# Reading substitutions in a minibinder interface

The target is a non-canonical purine NTP pyrophosphatase from Actinomycetes.

Target sequence: MIDDVALITSNEGKAREYTLLLGREIVATSMDLIEIQSLDVVTVAEHKAADAYAKLRRPVLVDDSGLAVTAWNGLPGALSAHFLGAVGIPGLLAMAAGLPDRGASITTAIGYADATGVHVVAGTVHGTLTSVPRGSNGHSFDTVFIPAGGTQTFAEMPTERKNAISPRRRATDALRTHLTLARS

Starting binder: DDLDDLYDEFMKLVSKFSPKQKSKEPRAIAIMAEKLYNGKFQGNPKKHLKMLIKALKKLEKNDDFDDDFD

Here is the predicted structure of the unmutated complex.
Amino acid sequence: MIDDVALITSNEGKAREYTLLLGREIVATSMDLIEIQSLDVVTVAEHKAADAYAKLRRPVLVDDSGLAVTAWNGLPGALSAHFLGAVGIPGLLAMAAGLPDRGASITTAIGYADATGVHVVAGTVHGTLTSVPRGSNGHSFDTVFIPAGGTQTFAEMPTERKNAISPRRRATDALRTHLTLARS
Amino acid sequence: DDLDDLYDEFMKLVSKFSPKQKSKEPRAIAIMAEKLYNGKFQGNPKKHLKMLIKALKKLEKNDDFDDDFD
């Protein structure tokens, strides 16, 4: 099932997170993958999984995550990591300043590929952008994103609380459901 | 500054990046700038395009990346 899967990432912290979320050891493998030019994290994850499987010839997991700002028609989407690398959190907030609709969502897409094909699942959390960064926990845009249903940013939460509701948690739950149905 | 003039300045800056660099931060900025220019963003397009130009100029001046890889 997931026992012989390689997670394609250069980030060891991600491998540890997947180990916790999936309840078994997940080994990270780093490799160069073809990066298609899509704004949709699901499409990017699908293509990355296919490329990784073609190269490794064993079951693989990939993921891709993105911030979608409603006022920006879902951008930066799959570009989020590179966008933040270019403008940082201060640039993101400066561009978001004065927006009448500060609605946003974060999506993590997981691509799984094996001999039967490529399967993609996703988890999405809706919320809002803050006007200033708050909190020091986590990474990426955690300091500026408040998930719906509360008042704290992800960065103001203990790791356990974030991991209980995160986009990656939702995506891994969907992955488990998908793999269970495919086996039955 | 006129929006068309700002976008022309932006495109000239983008053209200075190698194809490898364009597959990272400059590519992300270029797509955002194109959507902004074509009216796909809620916001102030002149203000935001100026910010993206500033970000590209900073990326162009970052010698640490290029110096360390020879």
């Amino acid at each position: 099932m997931i026992d012989d899967v390689a997670l394609i990432t250069s980030n060891e912290g991600k491998a540890r997170e997947y180990t916790l979320l999936l309840g078994r050891e997940i080994v990270a493998t780093s490799m160069d993958l073809i990066e298609i030019q899509s704004l949709d994290v699901v499409t990017v994850a699908e293509h990355k999984a296919a490329d990784a499987y073609a190269k490794l010839r064993r079951p693989v997991l990939v993921d891709d995550s993105g911030l979608a700002v409603t006022a920006w028609n879902g951008l930066p989407g799959a570009l989020s990591a590179h966008f933040l690398g270019a403008v940082g959190i201060p640039g993101l907030l400066a561009m978001a300043a004065g927006l009448p609709d500060r609605g946003a969502s974060i999506t993590t897409a997981i691509g799984y590929a094996d001999a039967t094909g490529v399967h993609v699942v996703a988890g999405t959390v809706h919320g809002t952008l803050t006007s200033v960064p708050r909190g020091s926990n986590g990474h990426s845009f955690d300091t500026v994103f408040i998930p719906a249903g509360g008042t704290q940013t992800f960065a103001e939460m203990p790791t356990e609380r974030k991991n209980a509701i995160s986009p990656r948690r939702r995506a891994t739950d969907a992955l488990r459901t998908h793999l269970t149905l495919a086996r039955s | 500054d006129d929006l068309d003039d700002l976008y022309d300045e932006f495109m000239k800056l983008v053209s200075k990046f190698s194809p490898k660099q364009k597959s990272k931060e400059p590519r992300a900025i270029a797509i955002m700038a194109e959507k902004l220019y074509n009216g796909k963003f809620q916001g102030n397009p002149k203000k935001h395009l100026k910010m993206l130009i500033k970000a590209l100029k900073k990326l162009e001046k970052n010698d640490d990346f290029d110096d360390d890889f020879d």

All structures and outcomes here are computed, and none has been measured experimentally.

## Step 1: E25K+M51I+F69Y

Problem: Is E25K+M51I+F69Y a favourable change for binding the target?

Solution: Yes, it is predicted to be favourable, and it replaces the starting binder as the reference, the best design so far. In binder helix 2, K25 reverses the charge and keeps target G85 and A86 but leaves H82. In helix 3, the branched I51 keeps target A94 and M95 but leaves G91. Loop position 69 makes no lasting contact before or after. The contacts do not explain the gain, and no single substitution can take credit.

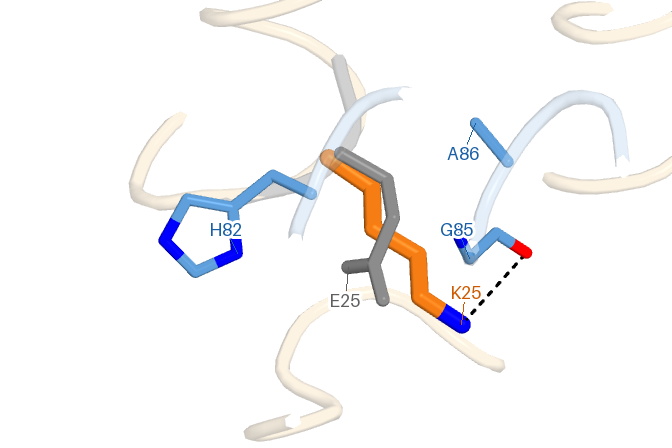
E25K beside target H82, G85 and A86, with the old side chain gray, the new one orange and target residues blue. These views use one predicted model apiece and draw its polar contacts as dashes; the text counts only contacts that most of the models share.

## Step 2: I51Y

Problem: What does I51Y, in helix 3, do to the strength of the complex?

Solution: It weakens the modelled complex, so I51 stays. Tyrosine meets target A94 and M95 just as isoleucine does. Its bulky ring may fit this nonpolar patch less comfortably.

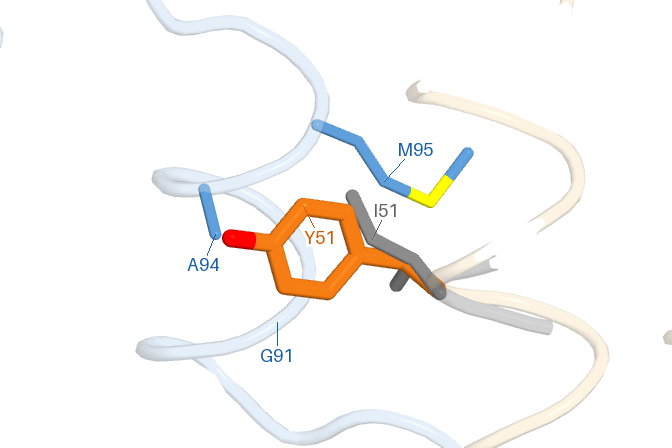
I51Y beside target G91, A94 and M95.

## Step 3: M32L

Problem: Is M32L, in helix 2, a gain, a loss or a wash?

Solution: A predicted loss, and M32 stays. Both side chains lie against target L75, P76 and F83. Since both are hydrophobic, shape probably matters: flexible, unbranched methionine may settle where leucine cannot.

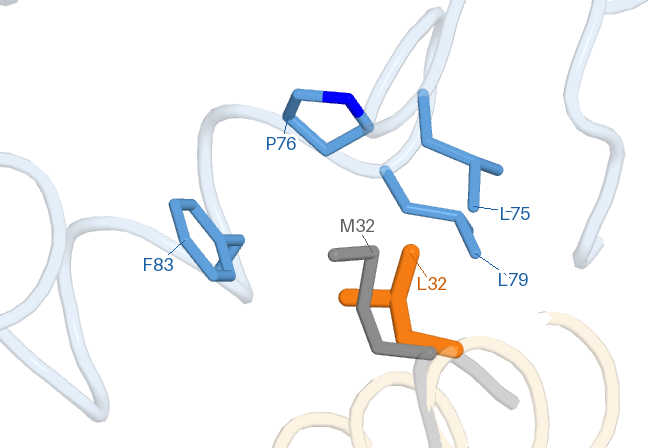
M32L beside target L75, P76, L79 and F83.

## Step 4: I29Y+K47Q+D67T

Problem: If we introduce I29Y+K47Q+D67T, should we expect the binder to improve?

Solution: No, expect a steep decline, so the reference stands. The variant cannot be placed reliably on the target. In the reference, I29 in helix 2 rests on target A86, while K47 in helix 3 only grazes A94 and A97, and loop residue D67 grazes H82. Crowding by Y29 is plausible, but its effect is not isolated.

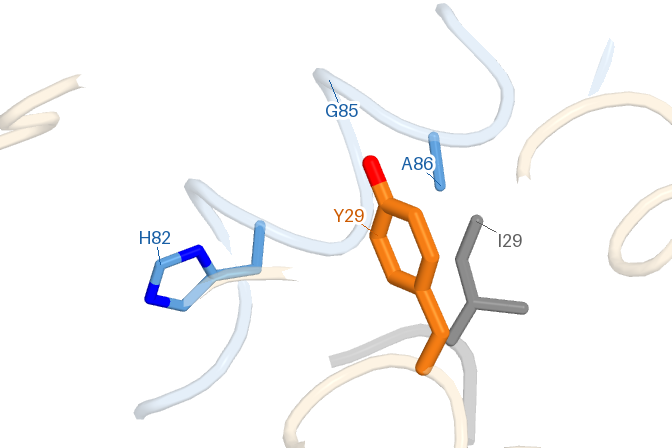
I29Y beside target H82, G85 and A86.

## Step 5: A28D

Problem: Does A28D, in helix 2, favour binding?

Solution: No, it is predicted to be strongly unfavourable, and A28 stays. Alanine sits against target H82. Aspartate keeps that contact, reaches L79 and hydrogen-bonds to Q37 and H82. Binder K24 also gains a hydrogen bond to the target E35 backbone, while K25 loses A86. Stripping water from a charged group in a close-fitting spot probably costs more than the new bonds repay.

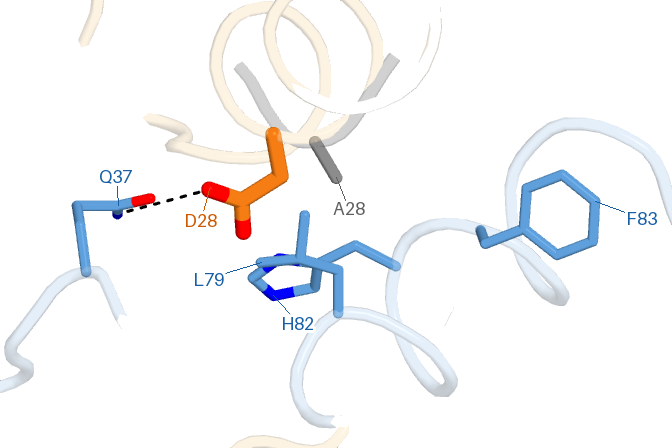
A28D beside target Q37, L79, H82 and F83.

## Step 6: A28G+M32T+Q42L

Problem: How does A28G+M32T+Q42L affect the strength of the complex?

Solution: It greatly weakens the predicted complex and is discarded. No dependable binding position emerges. In helix 2, the substitutions remove the methyl facing target H82 and shorten the side chain facing L75, P76 and F83. Glycine and threonine also tend to destabilize helices. The third changes the loop residue whose backbone bonds to target A71. Any of them could contribute.

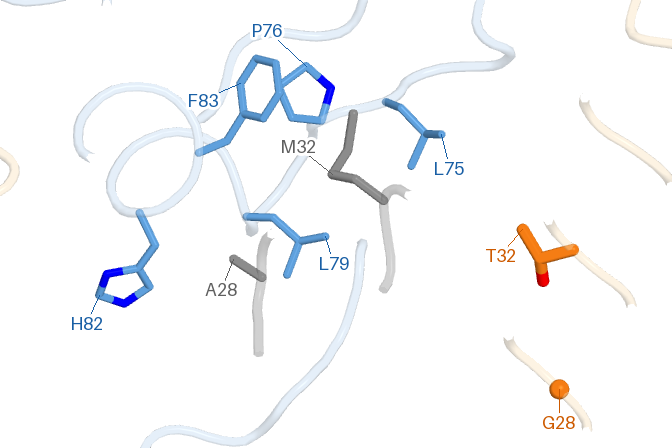
M32T and A28G, laid onto the earlier design's pose, beside target L75, P76, L79, H82 and F83.

## Step 7: M32K

Problem: A quick check on M32K: gain, loss or wash?

Solution: A large predicted loss, with no reliable bound arrangement, so M32 stays. Lysine is long and flexible like methionine, but would bring a charge to nonpolar target L75, P76 and F83. Together with step 3, this suggests the site needs both the right shape and hydrophobic character.

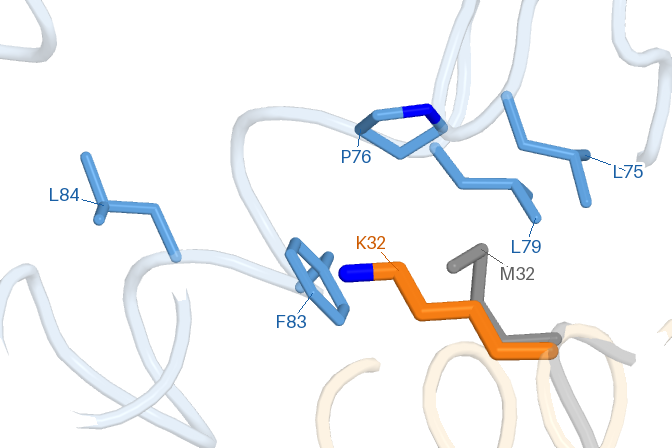
M32K, laid onto the earlier design's pose, beside target L75, P76, L79, F83 and L84.

## Step 8: I51A

Problem: Should we expect I51A to improve the binder?

Solution: No, expect a decline, and I51 stays. Alanine keeps target M95 but no longer reaches A94, and a new contact between binder K35 and target L39 does not compensate. With tyrosine also worse, a medium-sized nonpolar side chain seems to fit best.

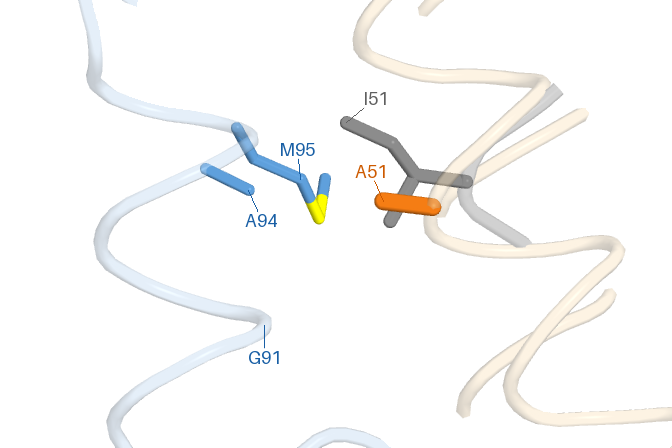
I51A beside target G91, A94 and M95.

## Step 9: L36M+Q42H+L59K

Problem: Would L36M+Q42H+L59K be favourable for binding?

Solution: No, the prediction is strongly unfavourable, and the reference holds. Position 36 in helix 2 goes from no lasting contact to brushing target M95. H42 preserves the loop's backbone bond and packing with target A71. Position 59 in helix 3 trades a light touch on target A86 for one on G85. The binder shifts, with its A28 gaining target L79 and its L52 losing M95. That shift may underlie the loss, but it cannot be traced to one substitution.

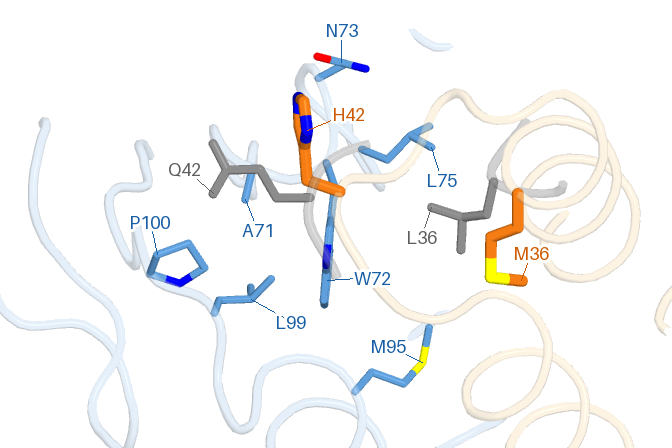
Q42H and L36M beside target A71, W72, N73, L75, M95, L99 and P100.

## Step 10: F41M

Problem: What does F41M, in the loop between helices 2 and 3, do to the strength of the complex?

Solution: It strengthens the modelled complex, and this variant becomes the reference. Methionine keeps phenylalanine's contacts with target W72 and L75, and binder Q42 gains a backbone hydrogen bond to W72. The more pliable side chain may let the loop settle closer.

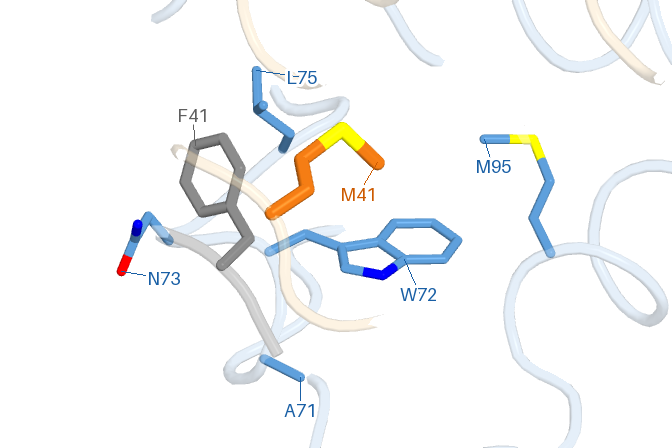
F41M beside target A71, W72, N73, L75 and M95.

## Step 11: K24R+I31V+A55I

Problem: Is K24R+I31V+A55I a gain, a loss or a wash?

Solution: A predicted loss, so none is kept. In helix 2, R24 keeps target H82 and adds a salt bridge to E35, while the smaller V31 still meets L79. In helix 3, I55 presses on target A86 and V87, which alanine only skims. Binder A28 gains target F83 and M32 gains W72, but M41 loses L75 and I51 loses M95. These hydrophobic losses may outweigh the additions, though the responsible substitution is unknown.

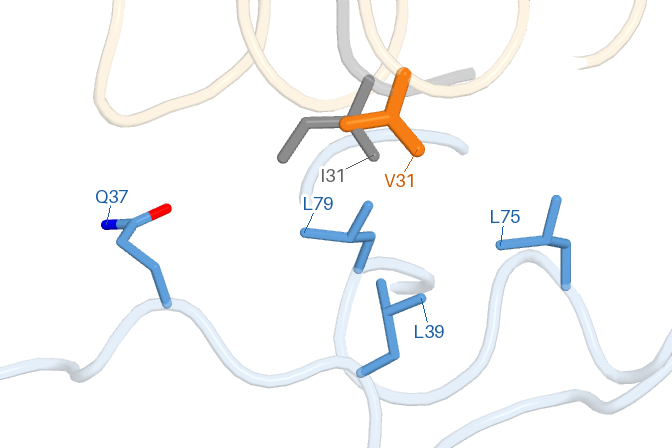
I31V beside target Q37, L39, L75 and L79.

## Step 12: I31Y

Problem: If we introduce I31Y in helix 2, should the binder improve?

Solution: No, expect no meaningful change, and I31 stays. Tyrosine keeps target L79 and extends to L39 and L75. There appears to be room for a ring, but the wider contact brings no predicted benefit.

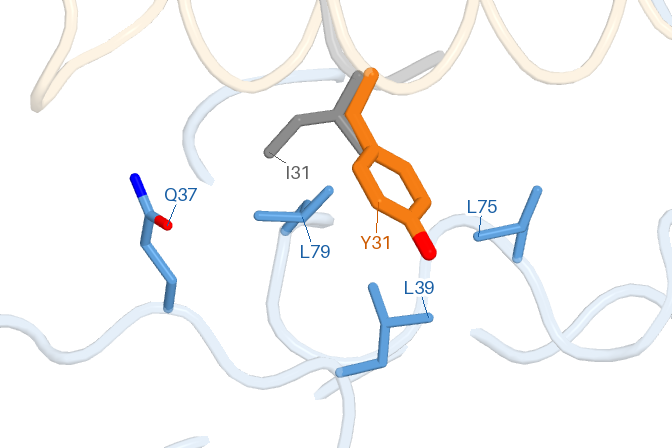
I31Y beside target Q37, L39, L75 and L79.

## Step 13: H48Q

Problem: Is H48Q, in helix 3, a favourable change for binding?

Solution: Yes, it is predicted to be favourable and is carried into the new reference. Like histidine, glutamine lies against target M95 and hydrogen-bonds to its backbone. Binder M32 also gains target W72. The flexible amide may make the same bond while allowing nearby residues a closer fit.

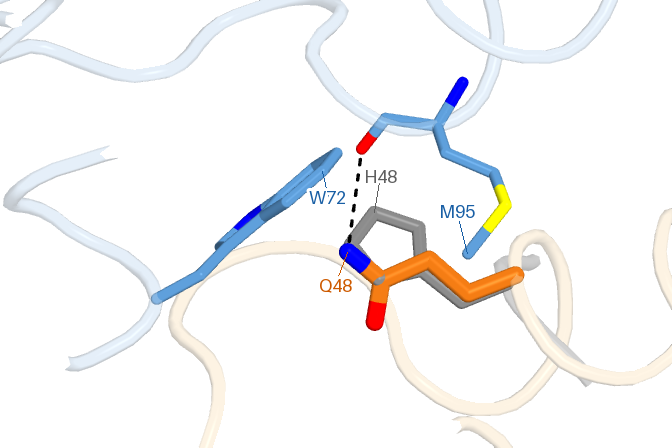
H48Q beside target W72 and M95.

## Step 14: Y69F

Problem: What does Y69F, near the binder's C-terminus, do to the strength of the complex?

Solution: Nothing notable in the prediction, so Y69 stays. This loop residue now rests on target G85, and phenylalanine does likewise. The hydroxyl seems dispensable here, as does the salt bridge from binder D70 to target K14, which disappears.

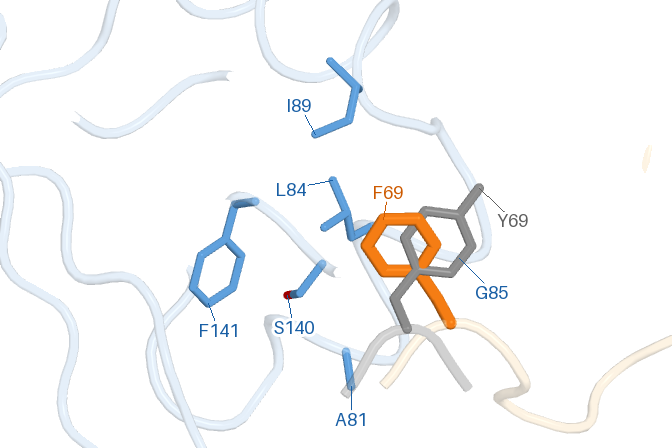
Y69F beside target A81, L84, G85, I89, S140 and F141.

## Step 15: R27Y+I29L+D64N

Problem: A quick check on R27Y+I29L+D64N: gain, loss or wash?

Solution: A predicted wash, leaving the reference unchanged. In helix 2, Y27 keeps target Q37 and adds L79, while binder M32 loses L79. L29 meets target A86 as isoleucine does, and loop position 64 still has no lasting contact. Each substitution may be tolerated, or their effects may cancel.

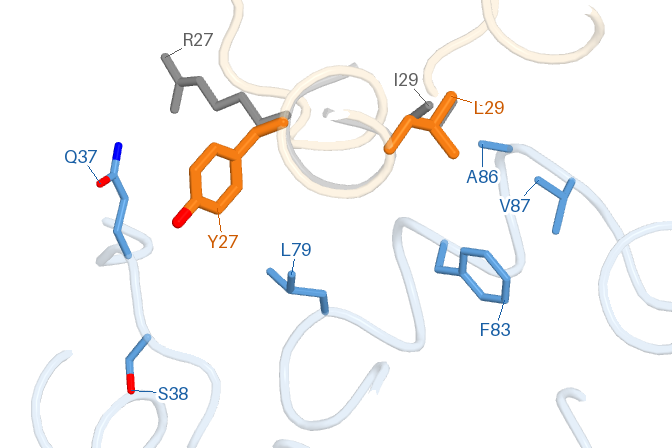
R27Y and I29L beside target Q37, S38, L79, F83, A86 and V87.

## Step 16: D67S

Problem: Should we expect D67S, in the C-terminal loop, to improve the binder?

Solution: No, expect little difference, and D67 stays. Aspartate skims target A81, H82 and G85, and serine skims only A81 and H82. Binder A28 picks up target L79. So peripheral a position probably has little need of its charge.

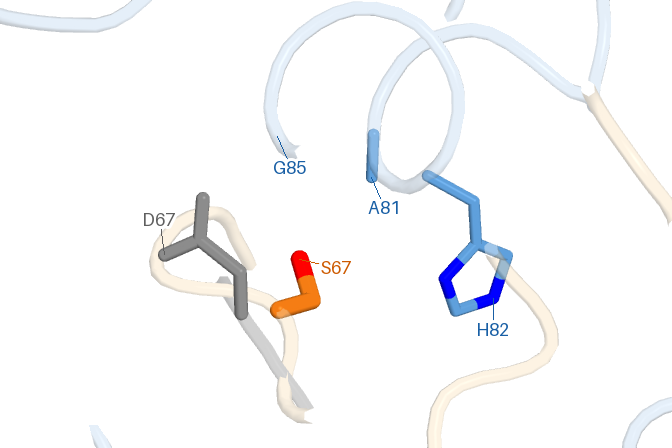
D67S beside target A81, H82 and G85.

## Step 17: Y7F+Q42K+D67S

Problem: Does Y7F+Q42K+D67S favour binding?

Solution: It is predicted to be neutral and is not adopted. Position 7 in helix 1 has no lasting target contact either way, and S67 drifts out of contact. K42 preserves the loop's packing on target A71 and its backbone bonds to A71 and W72, which need no particular side chain. Binder A28 gains target L79, while D70 loses K14.

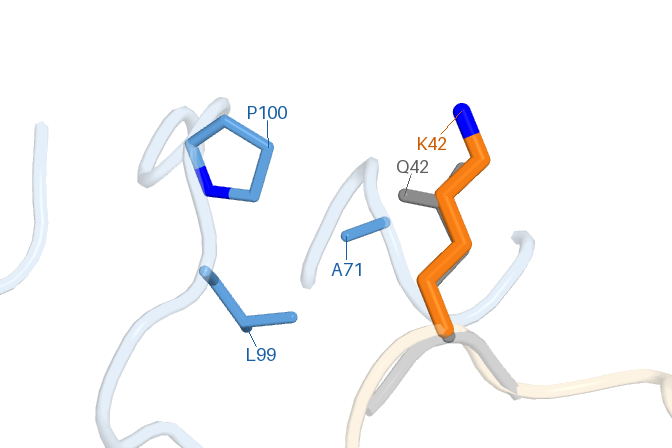
Q42K beside target A71, L99 and P100.

## The resulting design

The best design overall is the reference from step 13, carrying E25K+F41M+H48Q+M51I+F69Y. It is predicted to bind far better than the starting binder, and its interface is modelled with confidence.

Final binder: DDLDDLYDEFMKLVSKFSPKQKSKKPRAIAIMAEKLYNGKMQGNPKKQLKILIKALKKLEKNDDFDDDYD

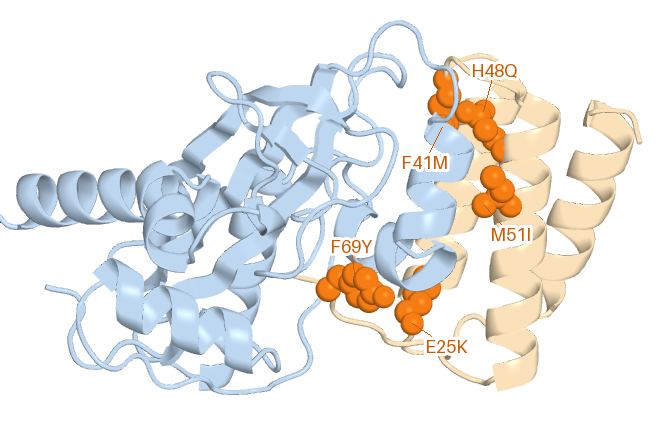
The whole final complex, with the target pale blue, the binder pale orange and side chains that differ from the start as orange spheres.

## What this target wants from a binder

In binder helix 2, the predictions favour methionine at 32, lying against target W72, L75, P76, L79 and F83. Both leucine and lysine do worse. Beside target H82, small, uncharged A28 is preferred to aspartate. Position 29 meets target A86 with an aliphatic side chain, and position 31 accepts isoleucine or tyrosine against L79.

In the following loop, they favour flexible, hydrophobic M41 against target W72 and L75. The backbones of binder residues 40 and 42 hydrogen-bond to the target stretch from A71 to N73. In helix 3, they favour Q48 bonding to the target M95 backbone, and medium-sized I51 covering A94 and M95. The C-terminal substitutions tried alone, at 67 and 69, matter little.

The predictions argue against charge at 28 or 32, and against a bulky ring or a tiny side chain at 51. They also caution against collecting contacts for their own sake: variants with added hydrogen bonds or a new salt bridge can still fare worse, while the favourable single substitutions keep their existing partners and appear to refine the fit.